Antibody variants against a Vibrio transcriptional antiterminator

The surface that the antibody covered on the target, a transcriptional antiterminator from Vibrio, was formed mainly by a helical stretch and a nearby loop. The helix presented acidic side chains beside leucines and phenylalanines, while the loop contributed proline, asparagine, histidine and phenylalanine. All structures and binding outcomes described here were predictions, with no affinity measurements behind them.

The target sequence, possibly one domain of the protein, was: MISCDKYDFIELACLFKLKVSLAMLSGEQIEGVAHNTKIGADRVEYLILTHWVVDETDAKETAVRLDDIHTMSAKTPNPHFTTIHINDV

The starting antibody Fv was: VH: EVQLVQSGAEVKKPGSSVKVSCKASGGRFRFYAYSWVRQAPGQGLEWMGAIIHLLGSINYAQKFQGRVTITADESTSTAYMELSSLRSEDTAVYYCARDYGLTGALEYWGQGTLVTVSS VL: NFMLTQPHSVSESPGKTVTISCTRSSGSIDDSTVQWYQQRPGSAPTTVIYENSKRSSGVPDRFSGSIDSSSNSASLTISGLKTEDEADYYCQSYDNSINSFIFGGGTKLTVL

Modelled complex:
């Protein structure tokens, strides 16, 4: 379970629909626009990312488990942050 | 509706300091970045700095480093800008403006606070 | 660090189209988004364009923003000019090297 401070950073990303790059604890990289969070049927909390696919009219969604995120990085430069650490390795 | 309400006009002597407040409505104060922008009479807009409470991030324009202090009080949803060692050239209207922090857009602007520095 | 250069003034007749340029002095205009602000005399600025080309809520579609990478510039285009469009217009971008927002010098639009 991530801390309240770390959850607030996830909420920030969703509020502003930030384009982010996630480094997963597994080593995987996942990119997309932070859309919202939701609790799945397994009662686990997920970050919903969206991204466009060239051949489709609707954005695709990827559900990412909050507990599996190592870092979240901004894809667009801004004066406030580059990378936020979510969970430790 | 989001509103930014600034403190009233001030007349200051050279060498003194001024502290301007900016009270924000609309909730979620800690998530937003608040910029300060000034405009001398007949001149353009000049960015002074910004704060985003959640991140603990405070950035100052190089020109104002050492003279400006920007703070925020989440409990009152208020951002502050203090400018010290005032000179006549600091006579200006001072605006606060809220952005989304990461879009670079100053979406909502306060009404402005006239600071006059005169001897 | 970079500067944003705007013409000092532009004028045009009601009903016509005007374009206000905003040229970045160094680095690429594409490195950060460009915003446009309108300021009527005696009033606080209001945002008309954000993220290069998106209109703020309530801004009529006769206002449009664009980027020209080859000239390293942004443009604000106002078609169907009305006398109420008479104002100062500022472009703005972000300079990552100094963590600062940069405003253009402003353009006074006169509608004759």
């Amino acid at each position: 379970m991530i801390s309240c401070d770390k959850y607030d950073f996830i909420e920030l990303a969703c509020l502003f629909k930030l384009k982010v790059s996630l480094a997963m604890l597994s080593g995987e990289q996942i990119e997309g626009v932070a859309h919202n969070t939701k609790i799945g049927a397994d009662r686990v909390e997920y970050l919903i990312l969206t991204h466009w696919v060239v051949d489709e009219t609707d954005a695709k969604e990827t559900a990412v488990r909050l507990d599996d995120i190592h870092t979240m990085s901004a894809k667009t430069p801004n004066p406030h942050f580059t990378t936020i650490h979510i969970n430790d390795v | 509706e989001v509103q930014l309400v600034q403190s009233g006009a001030e007349v200051k002597k050279p060498g003194s300091s001024v502290k301007v407040s900016c009270k924000a409505s609309g909730g979620r104060f800690r998530f937003y970045a608040y910029s300060w922008v000034r405009q001398a009479p007949g001149q353009g807009l000049e960015w002074m700095g910004a704060i985003i409470h959640l991140l603990g991030s405070i950035n100052y324009a190089q020109k104002f480093q050492g003279r400006v202090t920007i703070t925020a009080d989440e409990s009152t949803s208020t951002a502050y800008m203090e400018l010290s060692s005032l000179r006549s050239e600091d006579t200006a209207v001072y605006y606060c403006a809220r952005d989304y922090g990461l879009t670079g857009a100053l979406e909502y602007w306060g009404q402005g606070t006239l600071v006059t520095v005169s001897s | 660090n970079f500067m944003l250069t705007q013409p000092h003034s532009v004028s045009e007749s009601p009903g016509k189209t005007v374009t206000i340029s905003c040229t970045r002095s160094s680095g690429s205009i594409d490195d950060s988004t460009v915003q446009w602000y309108q300021q009527r005399p005696g009033s606080a600025p209001t945002t008309v364009i954000y993220e290069n080309s998106k209109r703020s809520s309530g801004v009529p579609d006769r206002f449009s923003g664009s980027i020209d990478s080859s000239s390293n510039s942004a443009s604000l285009t106002i078609s169907g000019l009305k006398t109420e469009d008479e104002a100062d217009y500022y472009c703005q971008s972000y300079d990552n090297s100094i963590n600062s927002f940069i405003f253009g010098g402003g353009t006074k639009l006169t509608v004759l």

Residues were numbered sequentially along each chain, without an antibody numbering scheme. Those marked heavy or light belong to the antibody.

The first trial swapped N to L at position 59 and Y to W at position 100, both in the heavy chain. Heavy N59 had made a hydrogen bond to the backbone of target P79, whereas heavy Y100 had no consistent contact. The variant scored far below the start, and the model could not place it reliably. Leucine cannot make that side-chain hydrogen bond, and tryptophan may have crowded CDR-H3, so either swap could have been responsible.

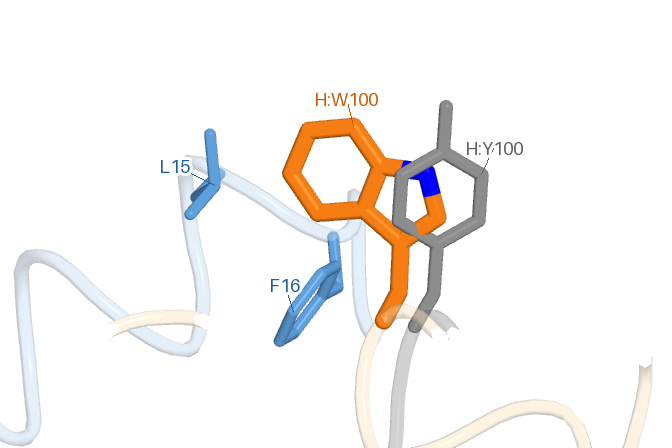
Heavy Y to W at position 100 is overlaid on the earlier pose near target L15 and F16, with the old side chain gray, the new one orange and target residues blue. Only one of the repeated predictions is pictured each time, with dashes for its possible hydrogen bonds; a bond that most other predictions lack is treated as absent in the text.

The second trial changed heavy F to L at position 31 and heavy L to I at position 55. Heavy F31 had lain against target E11, L12 and L15, and heavy L55 against target F9, L12, H80 and F81. Predicted affinity decreased sharply, leaving no dependable structure. Both swaps kept a hydrophobic side chain, which suggested that size or shape also mattered at one or both sites.

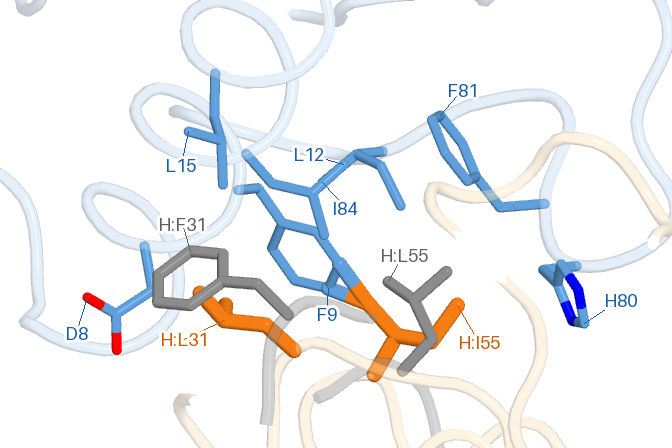
Heavy F to L at position 31 and L to I at position 55 are shown with target residues including F9, L12, L15 and H80.

In the third trial, heavy R to H at position 30 accompanied heavy I to T at position 52. The arginine had formed a salt bridge with target D8, and the isoleucine had touched target L12 and H80. By the model, this variant was much less likely to bind, and its placement was uncertain. Histidine, shorter and mostly uncharged, probably could not sustain the salt bridge, while threonine offered less nonpolar surface.

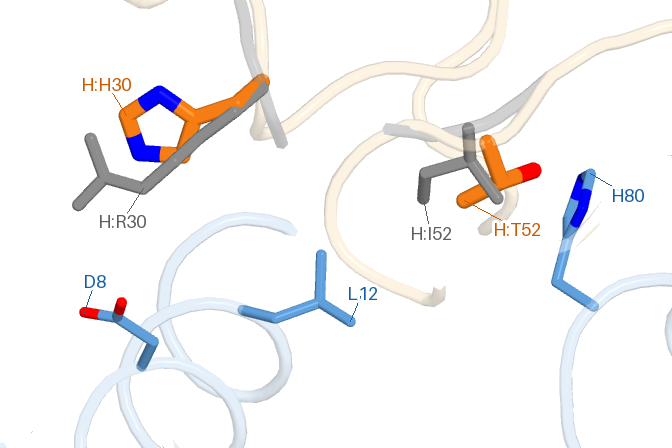
Heavy R to H at position 30 and I to T at position 52 are superimposed on the earlier pose beside target D8, L12 and H80.

The fourth trial combined heavy Y to L at position 32 with heavy Y to K at position 100. Of these tyrosines, only heavy Y32 had a regular partner, target F16. The pair was predicted to diminish binding greatly, and no trustworthy complex emerged. Loss of an aromatic contact was one plausible cause, and a new charge near the helix's hydrophobic face was another.

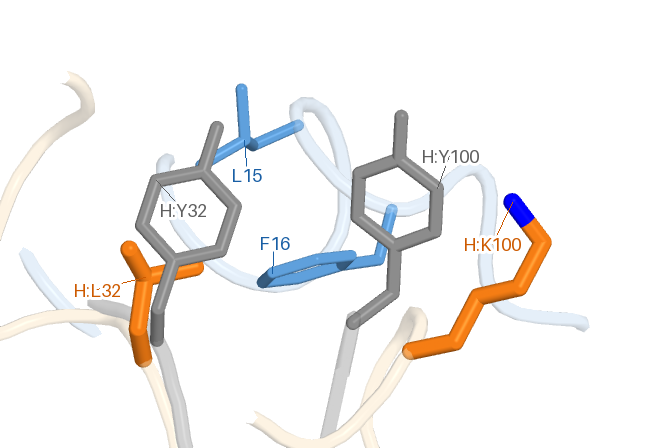
Heavy Y to L at position 32 and Y to K at position 100 appear with target L15 and F16.

The fifth trial swapped heavy I to L at position 52 and light Y to G at position 94. Heavy I52 had contacted target L12 and H80, and light Y94 had rested on target N78 and P79. The variant scored below the start, with no clear binding arrangement. Glycine removed the entire side chain and may have loosened CDR-L3, although its effect could not be separated from that of the leucine.

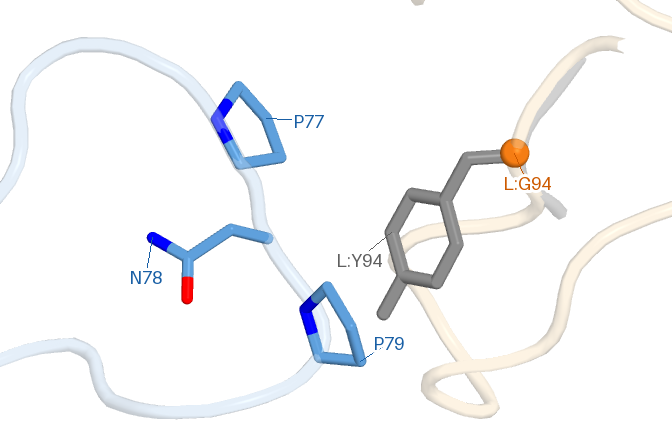
Light Y to G at position 94 is overlaid on the earlier pose by target P77, N78 and P79.

In the sixth trial, heavy Y to E at position 100 was paired with light Y to K at position 94. The heavy tyrosine had lacked a stable contact, while the light one had met target N78 and P79. Predicted affinity decreased steeply, and new contacts could not be assigned. Charged side chains may have been poor substitutes for rings that supported the antibody's loops or covered the target's proline.

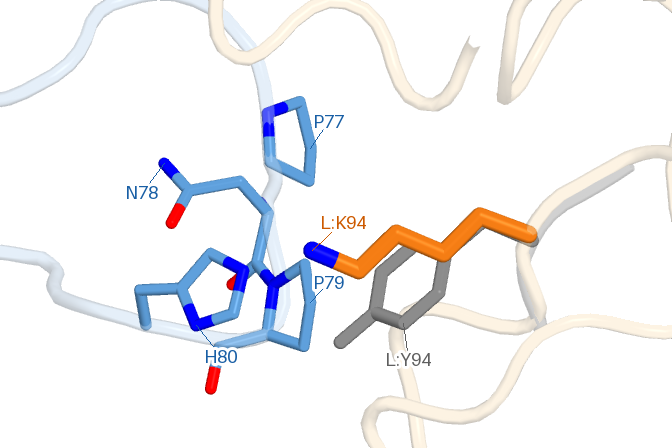
Light Y to K at position 94 is set on the earlier pose with target P77, N78, P79 and H80.

The seventh trial introduced heavy I to F at position 52 and light N to F at position 96. Heavy I52 had touched target L12 and H80, and light N96 had no lasting partner. Together the swaps were predicted to boost binding, and both were carried forward in the best design so far. Heavy F52 kept the same partners, while light F96 reached target P77 and N78. Elsewhere, heavy F31 gained contact with target D8, but heavy A33, L55 and N59 lost their respective interactions with target H80, L12 and P79. Wider coverage of the target loop may have outweighed those losses, though neither swap was tested alone.

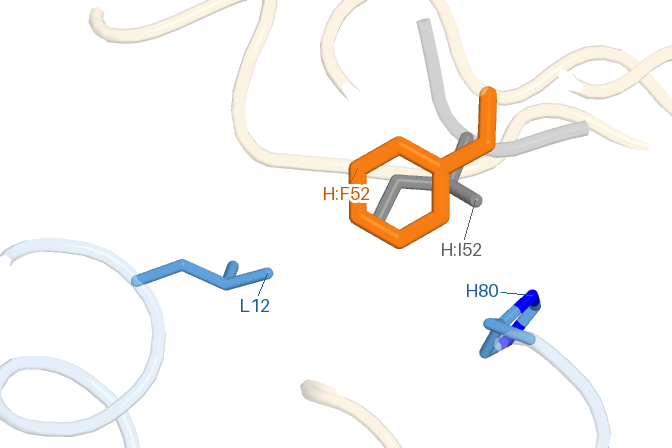
Heavy I to F at position 52 is shown with target L12 and H80.

The eighth trial swapped heavy L to Q at position 102 and light Y to V at position 94. In the updated complex, heavy L102 had nestled among target L12, L18, N78, H80 and F81, and light Y94 had lain on target P79 and hydrogen-bonded to its backbone. The variant scored far below the best design so far and had no settled orientation. A polar amide probably suited that largely hydrophobic site poorly, and valine lacked both the reach and the hydroxyl of tyrosine.

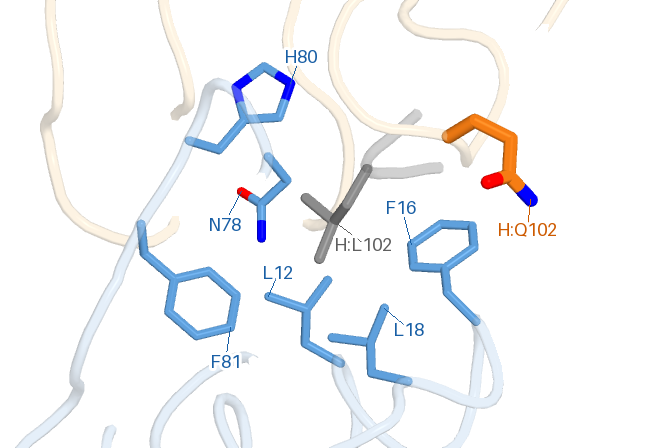
Heavy L to Q at position 102 is overlaid on the earlier pose among target L12, F16, L18, N78, H80 and F81.

The ninth trial changed heavy R to D at position 28 and heavy R to H at position 30. These arginines had formed salt bridges with target E11 and D8, respectively. The model judged binding much less likely and gave no reliable geometry. The probable reason was electrostatic, since positive charges had been removed and a negative one introduced beside the acidic part of the helix.

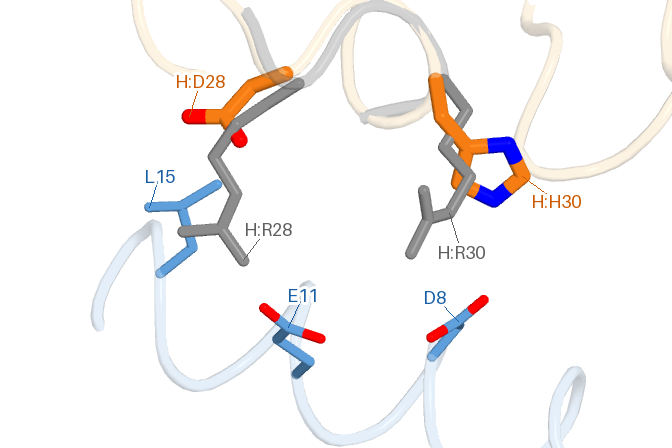
Heavy R to D at position 28 and R to H at position 30 are superimposed on the earlier pose with target D8, E11 and L15.

In the tenth trial, heavy F to V at position 31 came with light F to L at position 96. Heavy F31 had spanned target D8, E11, L12 and L15, and light F96 had covered target P77 and N78. Predicted affinity decreased. Heavy V31 only grazed target L12, and light L96 retained just target P77. Heavy R28 shifted from target E11 to D8, while heavy Y32 and F52 parted from target F16 and L12, respectively. New contacts of heavy A33 with target H80 and heavy L54 with target D5 apparently did not make up for the smaller side chains.

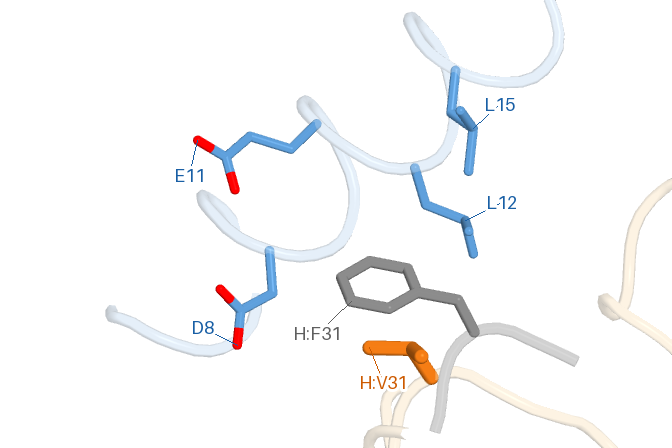
Heavy F to V at position 31 appears with target D8, E11, L12 and L15.

The eleventh trial swapped heavy R to K at position 28 and heavy L to I at position 54. The arginine had paired with target E11, and the leucine had sat against target D8, F9 and L12. These swaps were predicted to diminish binding severely, and the interface could not be modelled with confidence. Charge and hydrophobicity were preserved, so the reach of arginine or the branching of leucine may have mattered.

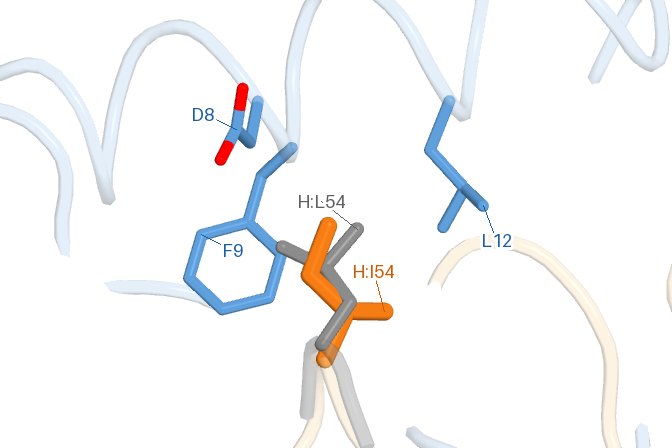
Heavy L to I at position 54 is shown beside target D8, F9 and L12.

The twelfth trial joined heavy R to Y at position 28 with heavy Y to W at position 32, replacing the partners of target E11 and F16, respectively. The variant scored far below the best design so far, without a credible docked structure. Tyrosine could not supply the salt bridge, and tryptophan may have been too bulky beside target F16.

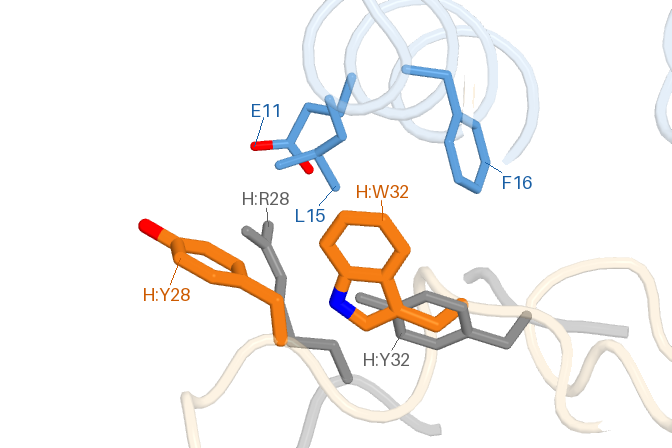
Heavy R to Y at position 28 and Y to W at position 32 appear with target E11, L15 and F16.

The thirteenth trial changed heavy F to L at position 52 and heavy G to S at position 104. Heavy F52 had contacted target L12 and H80, and heavy G104 had brushed target P79. By the model, the variant was more likely to bind, so both swaps were kept. Heavy L52 touched only target H80, and heavy S104 still only skimmed target P79. Heavy S57 replaced heavy D99 as a hydrogen-bond partner of target H80, while heavy A33 and L55 regained target H80 and L12, respectively. The smaller leucine may have let its neighbours settle, although the serine could also have contributed. Leucine's presence here hinted that the fifth trial had suffered from losing light Y94, albeit in a different background.

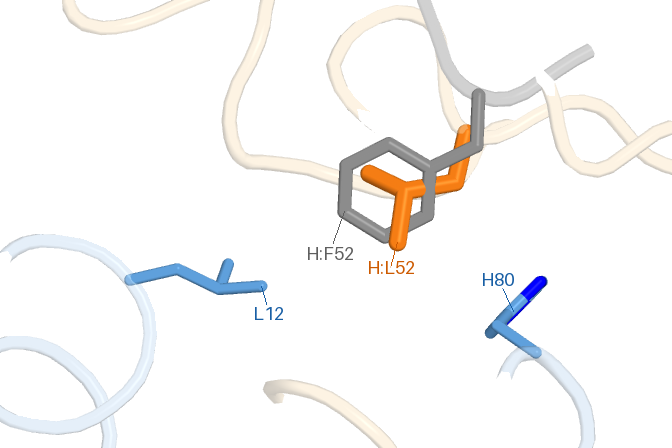
Heavy F to L at position 52 is drawn with target L12 and H80.

The fourteenth trial swapped heavy S to P at position 104 and light N to R at position 99. The serine had made marginal contact with target P79, and the asparagine had no persistent partner. Predicted affinity increased, and this variant became the best design so far. Heavy P104 sat against target P79, whereas light R99 found no regular contact. Heavy L55 lost target F81, and heavy L102 lost target L12. Proline may have improved packing and stiffened CDR-H3, but any contribution from the arginine was not explained by the contacts.

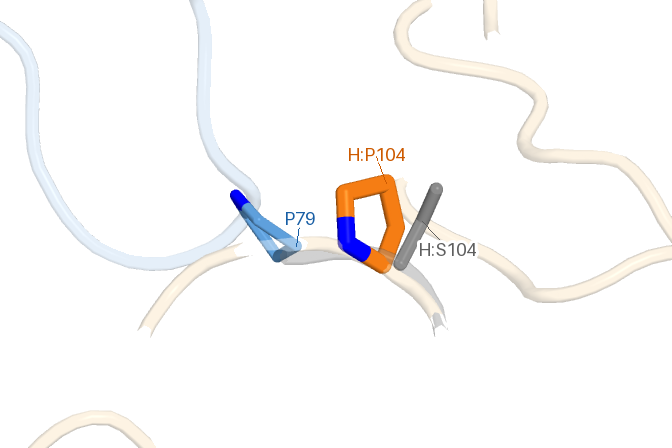
Heavy S to P at position 104 is shown beside target P79.

In the fifteenth trial, heavy R to W at position 28 accompanied heavy Y to R at position 32. Heavy R28 had bridged to target E11 and leaned on target L15, and heavy Y32 had met target F16. Predicted affinity decreased greatly, and the binding mode was unresolved. The swaps probably mismatched the helix by offering a ring to its acid and a charge to its phenylalanine.

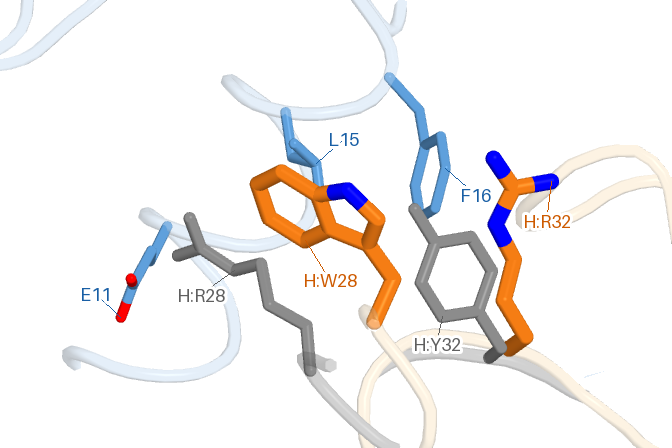
Heavy R to W at position 28 and Y to R at position 32 appear with target E11, L15 and F16.

The sixteenth trial combined heavy L to V at position 54 with heavy S to D at position 57. The leucine had touched target D8, F9 and L12, and the serine had both packed against and hydrogen-bonded to target H80. The variant scored about level with the best design so far and was not adopted. Heavy V54 no longer reached target F9, and heavy D57 kept only the hydrogen bond. Heavy R28 lost its salt bridge, but added contacts of heavy F31 with target F16 and of heavy L102 with target L12 and H80 may have compensated.

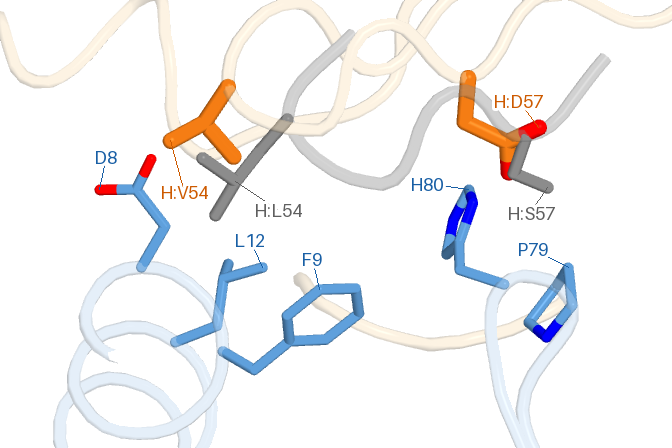
Heavy L to V at position 54 and S to D at position 57 are shown with target D8, F9, L12, P79 and H80.

The seventeenth trial swapped heavy G to V at position 101 and light Y to W at position 94. The glycine had lightly touched target F16, and the tyrosine had rested on target P79. The pair was predicted to diminish binding strongly, leaving no convincing placement. Either larger side chain may have crowded the interface, and valine may also have restricted a backbone shape available to glycine.

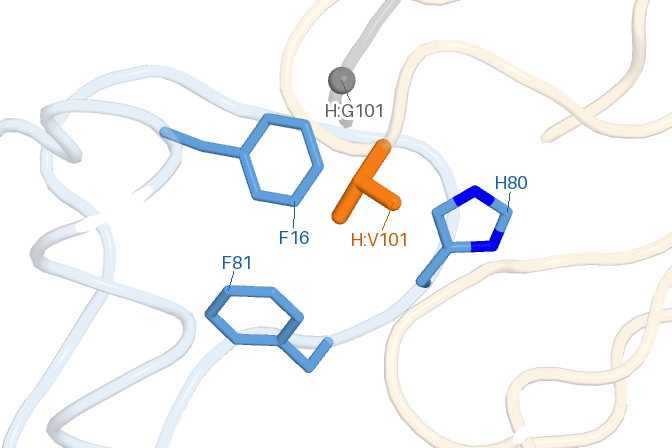
Heavy G to V at position 101 is drawn with target F16, H80 and F81.

The best design overall came from the fourteenth trial. It scored far above the start and had a confidently predicted interface. Its net swaps were heavy I to L at position 52, heavy G to P at position 104, light N to F at position 96 and light N to R at position 99.

Its sequence was: VH: EVQLVQSGAEVKKPGSSVKVSCKASGGRFRFYAYSWVRQAPGQGLEWMGAILHLLGSINYAQKFQGRVTITADESTSTAYMELSSLRSEDTAVYYCARDYGLTPALEYWGQGTLVTVSS VL: NFMLTQPHSVSESPGKTVTISCTRSSGSIDDSTVQWYQQRPGSAPTTVIYENSKRSSGVPDRFSGSIDSSSNSASLTISGLKTEDEADYYCQSYDFSIRSFIFGGGTKLTVL

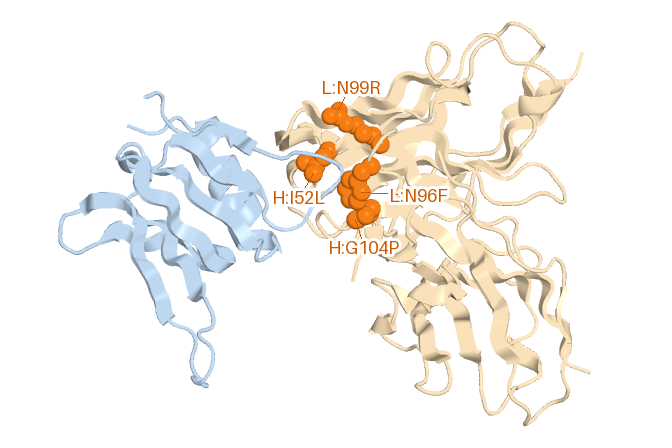
The whole final complex is shown with the target pale blue, the antibody pale orange and side chains differing from the start as orange spheres.

Along the target helix, the predictions favored arginines at heavy positions 28 and 30, facing target E11 and D8, with aromatic heavy F31 and Y32 covering target L12, L15 and F16. They also favored leucines at heavy positions 54 and 55 against target F9 and L12, and at heavy position 102 among target F16, L18 and F81. At the target loop, the preferred arrangement placed light Y94, light F96 and heavy P104 over target P77 to P79, with heavy L52 and a hydrogen-bonding side chain at heavy position 57 beside target H80.

Because swaps came in pairs, these preferences remained inferences for any single position, and valine at heavy position 54 was tolerated alongside aspartate at 57. The predictions generally weighed against replacing the arginines, shrinking the rings at heavy position 31 and light position 94, putting polar groups into hydrophobic sites, altering heavy Y100 or G101, and enlarging interface tyrosines to tryptophan. They favored a binder that met the helix's acids with positive charge and covered the remaining surface with closely fitted nonpolar and aromatic side chains.